The target is a cold-shock DNA-binding domain protein from Rhodospirillales.

Target sequence: MAFGTVKWFNATKGYGFIQPEDGSKDVFLHVSDVQRSGLREPREGERLQYDLQQGQQGKVSATNLRQA

Starting Fv (VH and VL, each numbered sequentially): VH: QVQLVESGGGVVRPGRSLRLSCAASGFTFSSYPMNWVRQAPGKGLEWVAYINKDGSEKYYRDSVKGRFTISRDDSKNTLYLQMNSLRTEDTAVYYCARLNVPELDDDHDWDFDSVWGLGTTVTVSS VL: DIVMTQSPLSLSVTPGEPASISCRSSQSLLASKSNSLLDWYLQKPGHSPQLLIYLSSLRVSGVPDRFSGSGSGTEYTLKISRVEAEDVGVYYCMQDLRPPLTFGQGTKLEIK

Co-folded model of the target and the binder:
């Protein structure tokens, strides 16, 4: 479980990045996870709570999103 | 299999019009923004136009604004480019492209993908 | 508009040797602390372009690991550790931060 702020989100392309509050690497945010979590489209500056998912090549993404 | 197939290119004189079509298959066309990208003979890639998924936002390179119109018909899975007042500098291969779209795999890992057609050739000469 | 400048514009490489292509942008391509919206494409002779690298350093699935991307801000590099015959073509960098989307001029890679 982690907290972060939406740094950038491109609604048209369906992805963006979260800047974690702990100062770690930015976290990838896909629109399908926003929809799956029942949230409205995120805006820059919005604070989210989420779980981390590890991918290949050191990729990190957010799942199970909640408004913080 | 994801596929884009362009058509409608040809040889025309300056000042005439052409309409390009791009037939999409293998993905949910209505869920994606789409682009036209062109390449003049012996030259590099040049972005032309963009349309978002519901067609409410359209962007054009400055040199084609007012002359070209991008549109989509989601019921036919087809992207269009209406090209009016064609100029010799519009001579190029025109690609239909789904650019920079992230895809999630079965393991919730993400990857970007870019899908291009084979292009259709437009020649504007007097 | 964000201007993308590649160098060199042409490379001739002996098979098995490395290659390096630079791309400079007129403005920062950072969207976040660590993510640059800079892509690398390869256009093989007679083919449409294909995406190799996205977010400056991540390989598309199926792209060999001899391709690597690096850089941040305004300066980016594509490296091929050992060039193979199938790598011939024209390489383009592209920024995807904001419209109009812009490409570098292209770098033609040939085998010596």
């Amino acid at each position: 479980m982690a907290f972060g702020t939406v740094k950038w989100f491109n609604a048209t392309k369906g992805y963006g990045f979260i800047q974690p509050e702990d100062g770690s690497k930015d976290v990838f945010l896909h629109v399908s996870d926003v929809q799956r979590s029942g949230l409205r489209e995120p805006r820059e500056g919005e604070r989210l709570q989420y779980d981390l998912q590890q991918g290949q090549q050191g990729k990190v993404s957010a799942t199970n999103l909640r408004q913080a | 299999q994801v596929q884009l197939v362009e058509s409608g290119g040809g040889v025309v004189r300056p000042g005439r019009s052409l309409r390009l079509s791009c037939a999409a298959s293998g993905f949910t066309f209505s869920s994606y923004p789409m682009n036209w990208v062109r390449q003049a003979p012996g030259k590099g890639l040049e972005w032309v136009a963009y349309i978002n998924k519901d067609g409410s936002e359209k962007y054009y390179r400055d040199s084609v604004k007012g002359r070209f119109t991008i549109s989509r018909d989601d019921s036919k899975n087809t992207l269009y480019l209406q090209m009016n007042s064609l100029r010799t500098e519009d001579t190029a291969v025109y690609y239909c492209a789904r650019l920079n779209v992230p895809e999630l795999d079965d393991d919730h890992d993400w990857d970007f993908d870019s899908v291009w057609g084979l292009g259709t050739t437009v020649t504007v000469s007097s | 508009d964000i201007v993308m400048t590649q160098s060199p514009l042409s490379l001739s490489v002996t098979p098995g040797e490395p290659a390096s292509i630079s791309c400079r942008s007129s403005q920062s391509l950072l969207a976040s602390k660590s993510n640059s919206l800079l892509d690398w494409y390869l256009q093989k002779p007679g083919h449409s372009p294909q995406l190799l690298i996205y977010l400056s350093s991540l390989r598309v699935s199926g792209v060999p690991d001899r391709f690597s991307g690096s850089g941040s801000g305004t300066e980016y590099t594509l490296k091929i550790s050992r060039v193979e015959a199938e790598d011939v073509g024209v390489y383009y960098c592209m920024q995807d931060l904001r419209p109009p989307l812009t490409f570098g001029q292209g770098t033609k890679l040939e085998i010596k």

All structures and binding outcomes described here were predicted by computation rather than measured.

The first design combined VH Asn100Gln with VL Asn35Met and ranked far worse than the start, which served as the reference. VH Asn100 had only grazed target Tyr15, while VL Asn35 had rested against target Phe17. The variant could not be placed reliably on the target, so there were no new contacts to show which longer side chain was responsible.

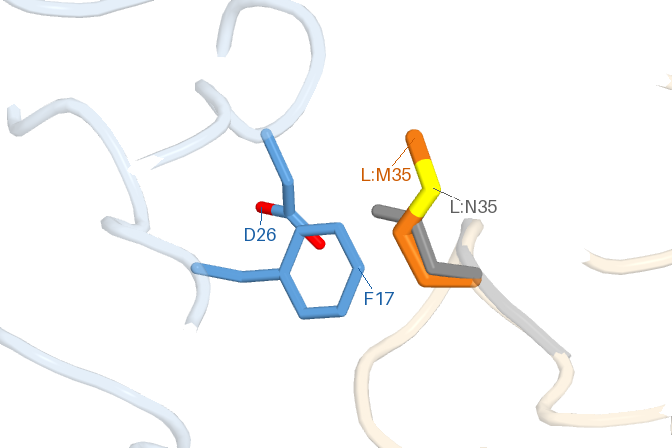
VL Asn35Met laid onto the earlier pose near target Phe17 and Asp26, with the old side chain gray, the new one orange and target residues blue. Each close-up shows one of several predicted models, with close polar atoms joined by dashes; the discussion ignores those that don't recur across predictions.

With VH Trp110Arg and VL Leu55Val, predicted affinity fell sharply. VH Trp110, in CDR-H3, had packed against target Phe28 and Lys59, and VL Leu55 against target Phe17. No dependable pose emerged. Trading a broad aromatic ring for a positive charge beside a lysine was plausibly costly, though the shorter valine may also have contributed.

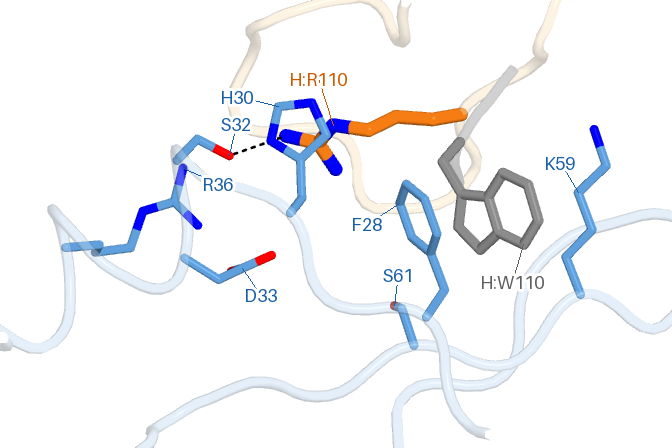
VH Trp110Arg, with target residues including Phe28, His30 and Lys59.

Pairing VH Asn52Ser with VL Leu37Tyr left the ranking about the same, and the reference stayed. The VH swap removed a marginal contact with target Thr12. VL Leu37 had leaned on target Trp8, whereas the tyrosine hydrogen-bonded to target Asn10 and lay against Lys13. The pose shifted, and among other changes VL Ser34 gained a bond to target Lys7 while VH Asp109 lost its salt bridge to target Lys59. Gains and losses may have cancelled.

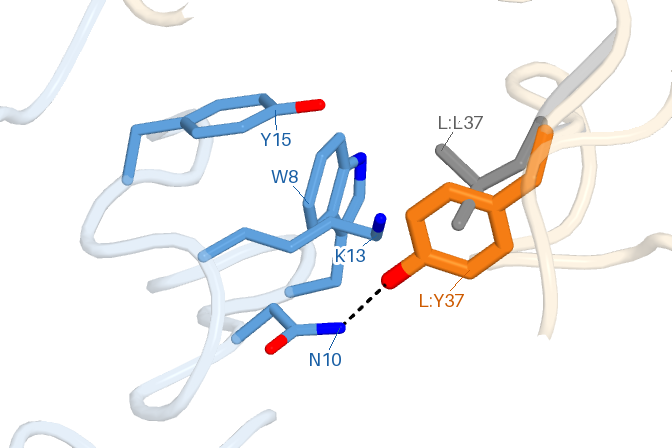
VL Leu37Tyr near target Trp8, Asn10 and Lys13, with the old binder laid onto the new pose.

VH Asp111Val, a single swap in CDR-H3, was computed to be strongly favorable and became the reference. Both side chains made only glancing contact with target Lys59, so the contacts did not explain the gain. Valine may have suited the loop's shape better, or avoided the cost of partly shielding a charge from water.

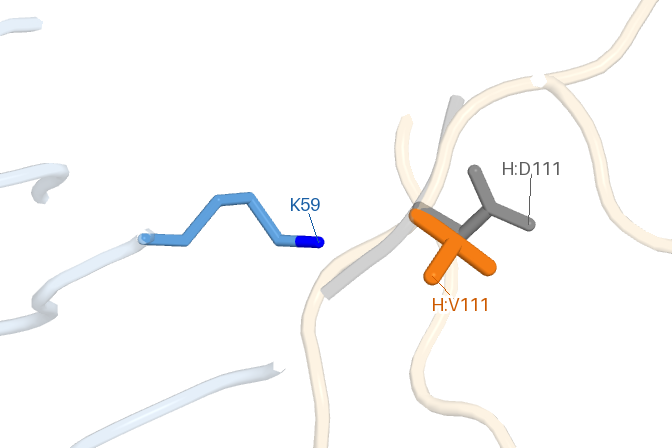
VH Asp111Val beside target Lys59.

On that background, VL Leu37Ala with VL Leu58Phe ranked far worse. Alanine gave up the leucine's packing against target Trp8. In CDR-L2, Leu58 had touched target Gln57 and Lys59, but phenylalanine kept only Lys59. Either loss could have mattered, and new contacts elsewhere, including VL Leu97 against target Trp8, evidently did not compensate.

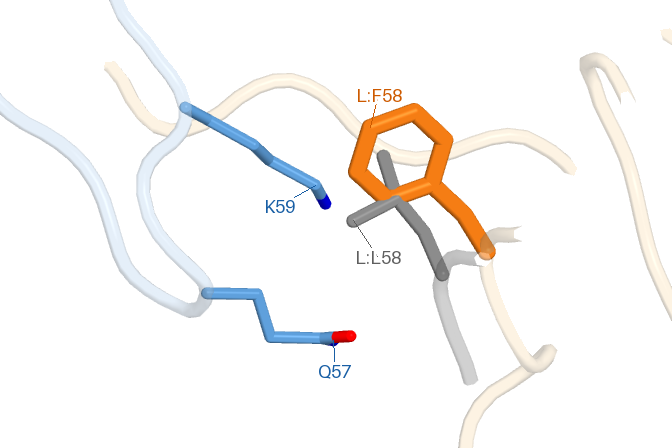
VL Leu58Phe with target Gln57 and Lys59.

VH Tyr50Arg together with VL Leu58Asn was computed to be highly unfavorable. The tyrosine had sat against target Thr12, and the leucine against target Gln57 and Lys59. Both swaps replaced packing surface with more polar groups, a possible cause, but the modelled complex was too uncertain to check this.

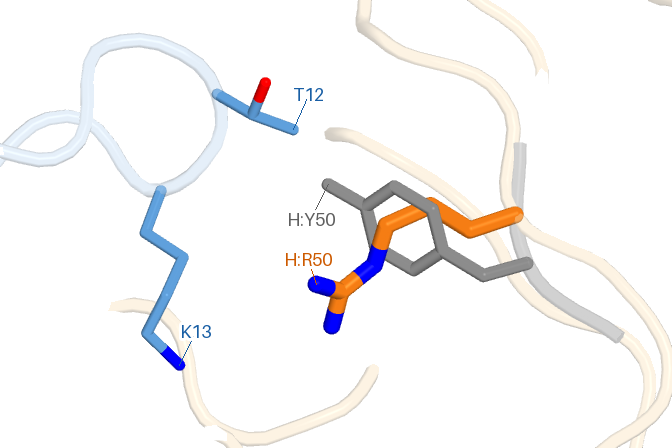
VH Tyr50Arg near target Thr12 and Lys13.

The next design carried VH Asp107Phe and VL Ser34Lys, and its predicted affinity fell steeply. VH Asp107 had no persistent partner on the target, whereas VL Ser34, in CDR-L1, had hydrogen-bonded to target Asp26 through both backbone and side chain. The variant had no reliable binding mode, and the effects of the two swaps could not be separated.

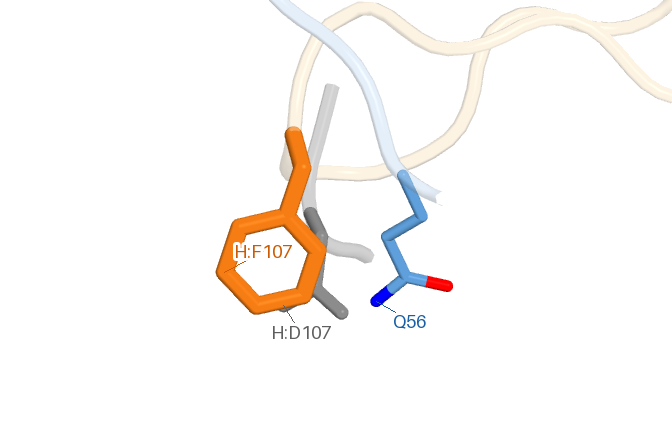
VH Asp107Phe near target Gln56.

VL Ser34Arg alone ranked far worse than the reference. Arginine kept the backbone bond to target Asp26, reached the backbone of Gly23 and Ser24, and lay along Lys25, but the serine's side-chain bond to Asp26 was gone. A small hydroxyl seemingly fitted this loop better than a long, flexible cation, despite the added contacts.

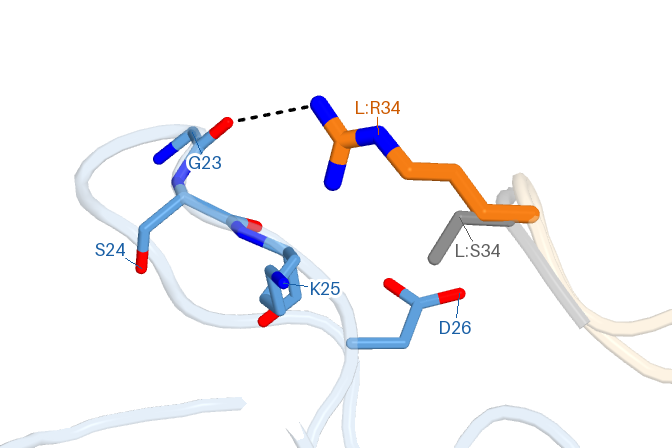
VL Ser34Arg with target Gly23, Ser24, Lys25 and Asp26.

Combining VH Asn100Leu and VL Ser32Tyr brought a large fall in predicted affinity. The leucine skimmed target Tyr15 much as asparagine had. VL Ser32 had nestled against target Phe17 and Asp26, hydrogen-bonding to the latter, while tyrosine lay on Trp8 instead. Neighboring VL Lys33 also lost its backbone bond to target Asp26. The bulky ring may have displaced CDR-L1, although a cost from the VH swap could not be excluded.

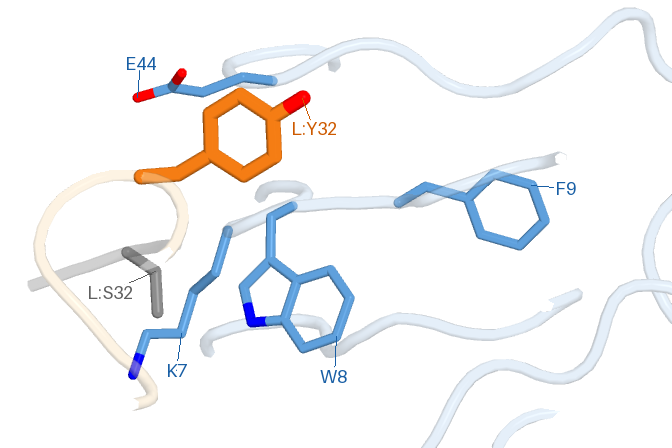
VL Ser32Tyr near target Lys7, Trp8 and Phe9, with the old binder laid onto the new pose.

VL Ala31Lys plus VL Lys33Ser ranked worse. Ala31 had contacted target Trp8 and Phe17, and lysine retained only Trp8. VL Lys33 had bonded to target Gly23 and Asp26, but serine found no lasting contact here. Between the swaps, VL Ser32 lost its packing with target Phe17 and its bond to Asp26, suggesting that the loop was seated less well.

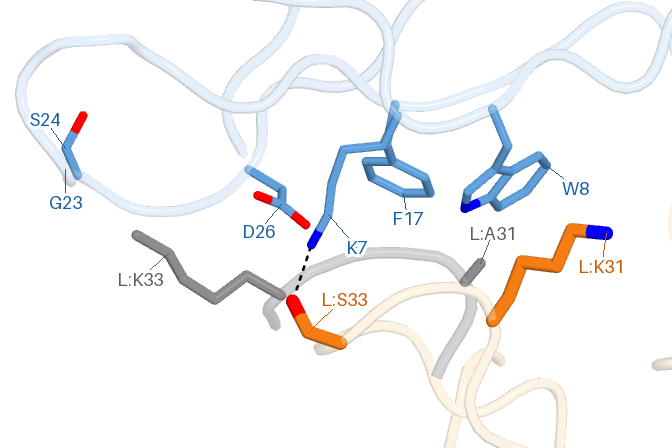
VL Ala31Lys and Lys33Ser, with target residues including Trp8, Phe17, Gly23 and Asp26.

By itself, VL Ala31Pro was computed to be very unfavorable. Like lysine, proline kept target Trp8 and lost Phe17. VL Ser32 also came off that phenylalanine, and VL Lys33 and Ser34 lost their backbone bonds to target Asp26. Proline restricts backbone geometry, which probably disturbed the residues following it.

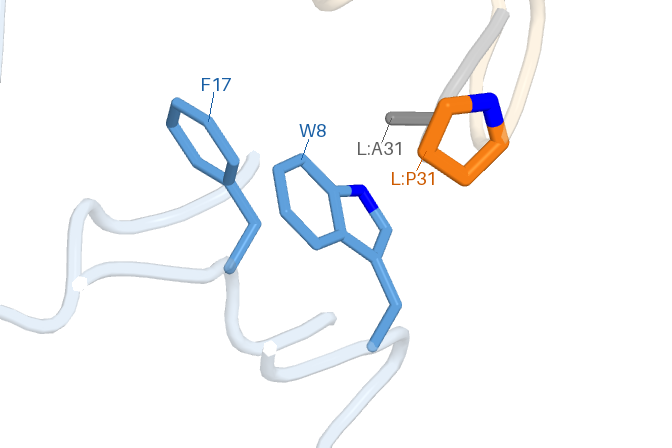
VL Ala31Pro with target Trp8 and Phe17.

When VL Lys33Ser was paired with VL Val60Ala, predicted affinity rose, and both were carried into the reference. Serine gave up the lysine's bond to the backbone of target Gly23, but kept the backbone bond to Asp26 and added one from its hydroxyl. Neither residue at VL 60 steadily engaged the target. The new bond was the visible explanation, though the swap was never tested alone. Its different fate alongside VL Ala31Lys suggested that the lysine had been that pair's liability.

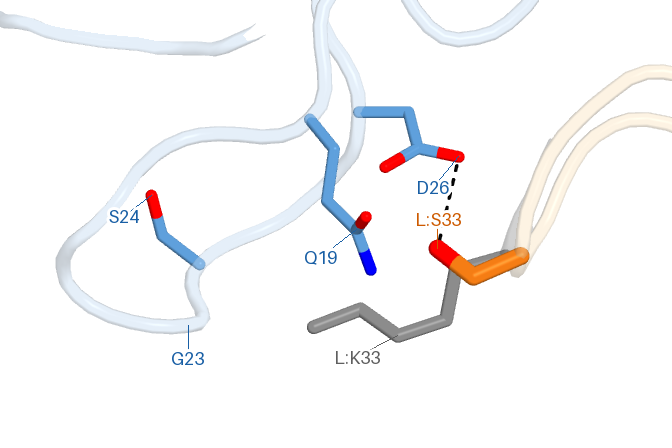
VL Lys33Ser with target Gln19, Gly23, Ser24 and Asp26.

A design with VL Ser34Ala and VL Arg59Ser ranked far worse than this reference. Both positions kept their backbone bonds, to target Asp26 and Gln57 respectively, but alanine could not make the serine's side-chain bond to Asp26. The missing hydroxyl may have mattered, as may the loss of the arginine's charge.

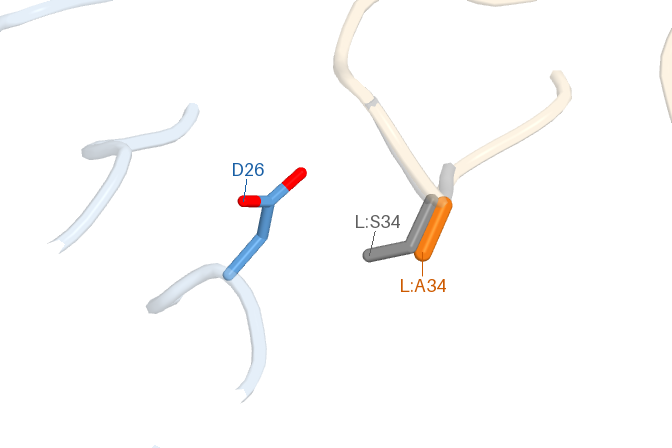
VL Ser34Ala beside target Asp26.

VL Leu30Val with VL Asn35Phe was computed to be favorable, and this design became the reference. Position 30 had no stable target contact before or after. Phenylalanine met target Phe17 as asparagine had, plausibly offering that ring a better, aromatic partner, although neither swap was isolated. Nearby, VL Ala31 left target Phe17 and gained a backbone bond to Trp8. VL Ser32 lost its bond to target Asp26, while VL Ser33 packed against that aspartate and redirected its hydroxyl to the aspartate's backbone.

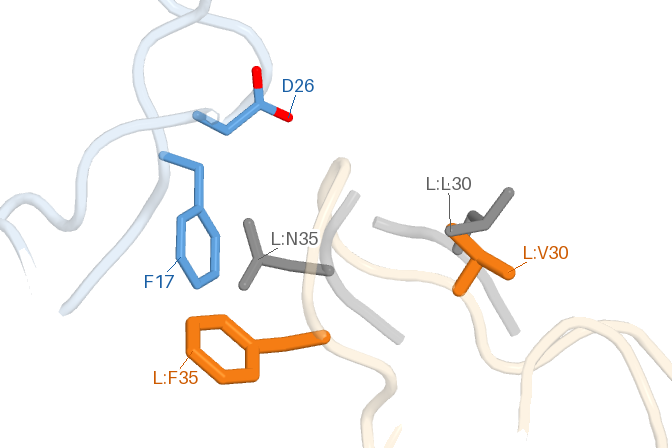
VL Asn35Phe and Leu30Val with target Phe17 and Asp26.

After VL Ser34Gly, predicted affinity fell a long way. In this reference the serine only brushed target Lys25, and the glycine variant gave no trustworthy pose. Direct contacts therefore did not account for the result. Taken with the other swaps here, it suggested that serine also helped hold CDR-L1 in shape, a job that flexible glycine would do poorly.

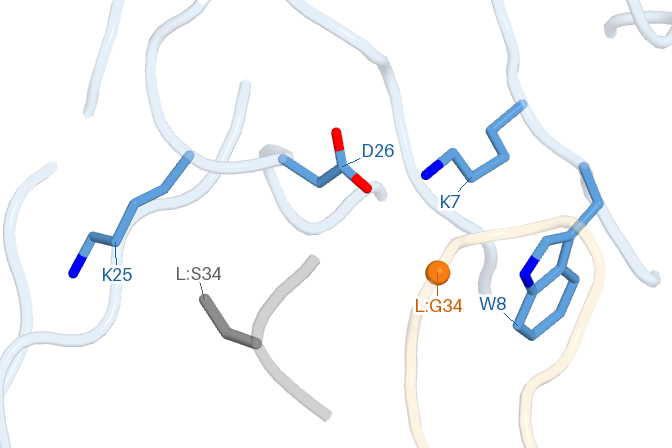
VL Ser34Gly laid onto the earlier pose, near target Lys7, Trp8, Lys25 and Asp26.

VH Asp107Ile ranked far worse. Aspartate had made slight contact with target Gln53, and isoleucine just reached Gln53 and Gln54, which explained little. Farther away, VL Ala31 lost its bond to target Trp8 and VL Ser33 lost part of its hold on target Asp26, while other contacts formed. An indirect effect through CDR-H3 shape or charge seemed possible, and would also fit the earlier design containing VH Asp107Phe.

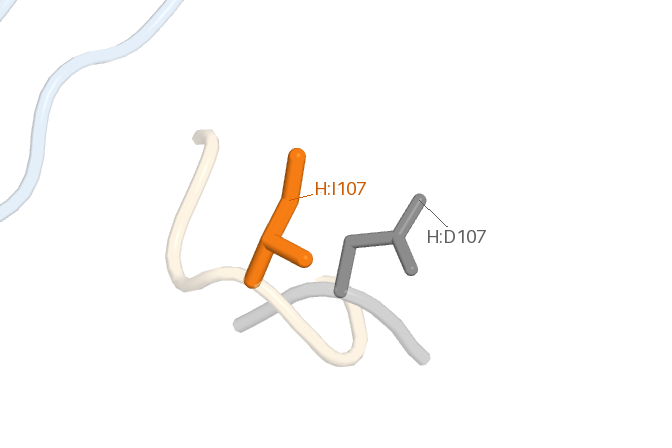
VH Asp107Ile, with no target residue close enough to be drawn.

VH Pro102Tyr was computed to be strongly unfavorable. This CDR-H3 proline had fitted against target Tyr15, Phe28 and His30, with a backbone bond to His30. Tyrosine retained only Tyr15, and VH Phe112 lost its own contact with that residue. The compact, rigid proline probably matched a space among the target's rings that tyrosine could not fit.

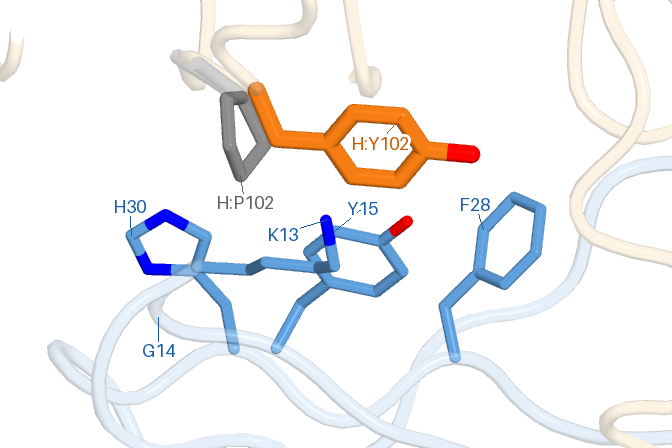
VH Pro102Tyr, with target residues including Tyr15, Phe28 and His30.

The best design overall carried VH Asp111Val and VL Leu30Val, Lys33Ser, Asn35Phe and Val60Ala. It ranked far better than the start, and its interface was predicted with confidence.

Final sequence: VH: QVQLVESGGGVVRPGRSLRLSCAASGFTFSSYPMNWVRQAPGKGLEWVAYINKDGSEKYYRDSVKGRFTISRDDSKNTLYLQMNSLRTEDTAVYYCARLNVPELDDDHDWVFDSVWGLGTTVTVSS VL: DIVMTQSPLSLSVTPGEPASISCRSSQSLVASSSFSLLDWYLQKPGHSPQLLIYLSSLRASGVPDRFSGSGSGTEYTLKISRVEAEDVGVYYCMQDLRPPLTFGQGTKLEIK

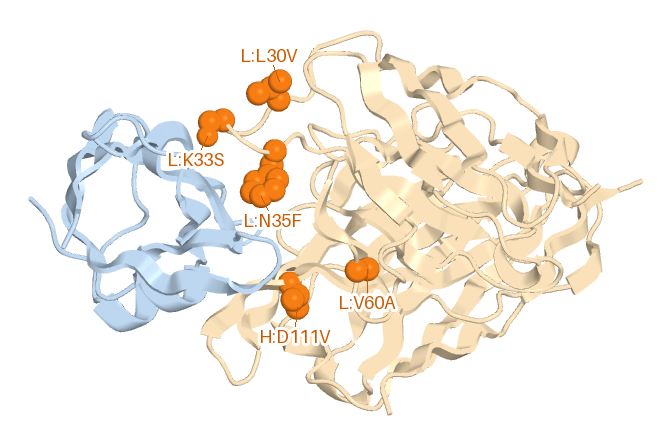
The whole final complex, with the target pale blue, the binder pale orange and side chains that differ from the start as orange spheres.

Overall, the predictions favored a binder that covered the target's exposed aromatic residues with well-fitted nonpolar side chains. In CDR-H3, that meant compact VH Pro102 and aromatic Trp110 and Phe112 over the patch formed by target Tyr15, Phe28 and His30. Around this core, VH His108 bonded to target Asp33, and VH Asp109 and VL Asp96 formed salt bridges with target Lys59 and Lys13, though these binder positions were never varied. Valine at VH 111 gave the only gain traced to a single swap, while VH 107 did best as aspartate, although neither made much contact.

In CDR-L1, the predictions favored small residues along target Trp8, Phe17 and Asp26: alanine at VL 31 and serines at 32 to 34, followed by phenylalanine at 35. Support for Ser33 and Phe35 came from paired swaps, as did the case for keeping VL Leu58 against target Gln57 and Lys59. The clearest things to avoid were proline at VL 31, arginine or glycine at VL 34, tyrosine at VH 102 and isoleucine at VH 107. Every design that introduced a lysine or arginine also ranked below its reference, although most of those carried a second swap.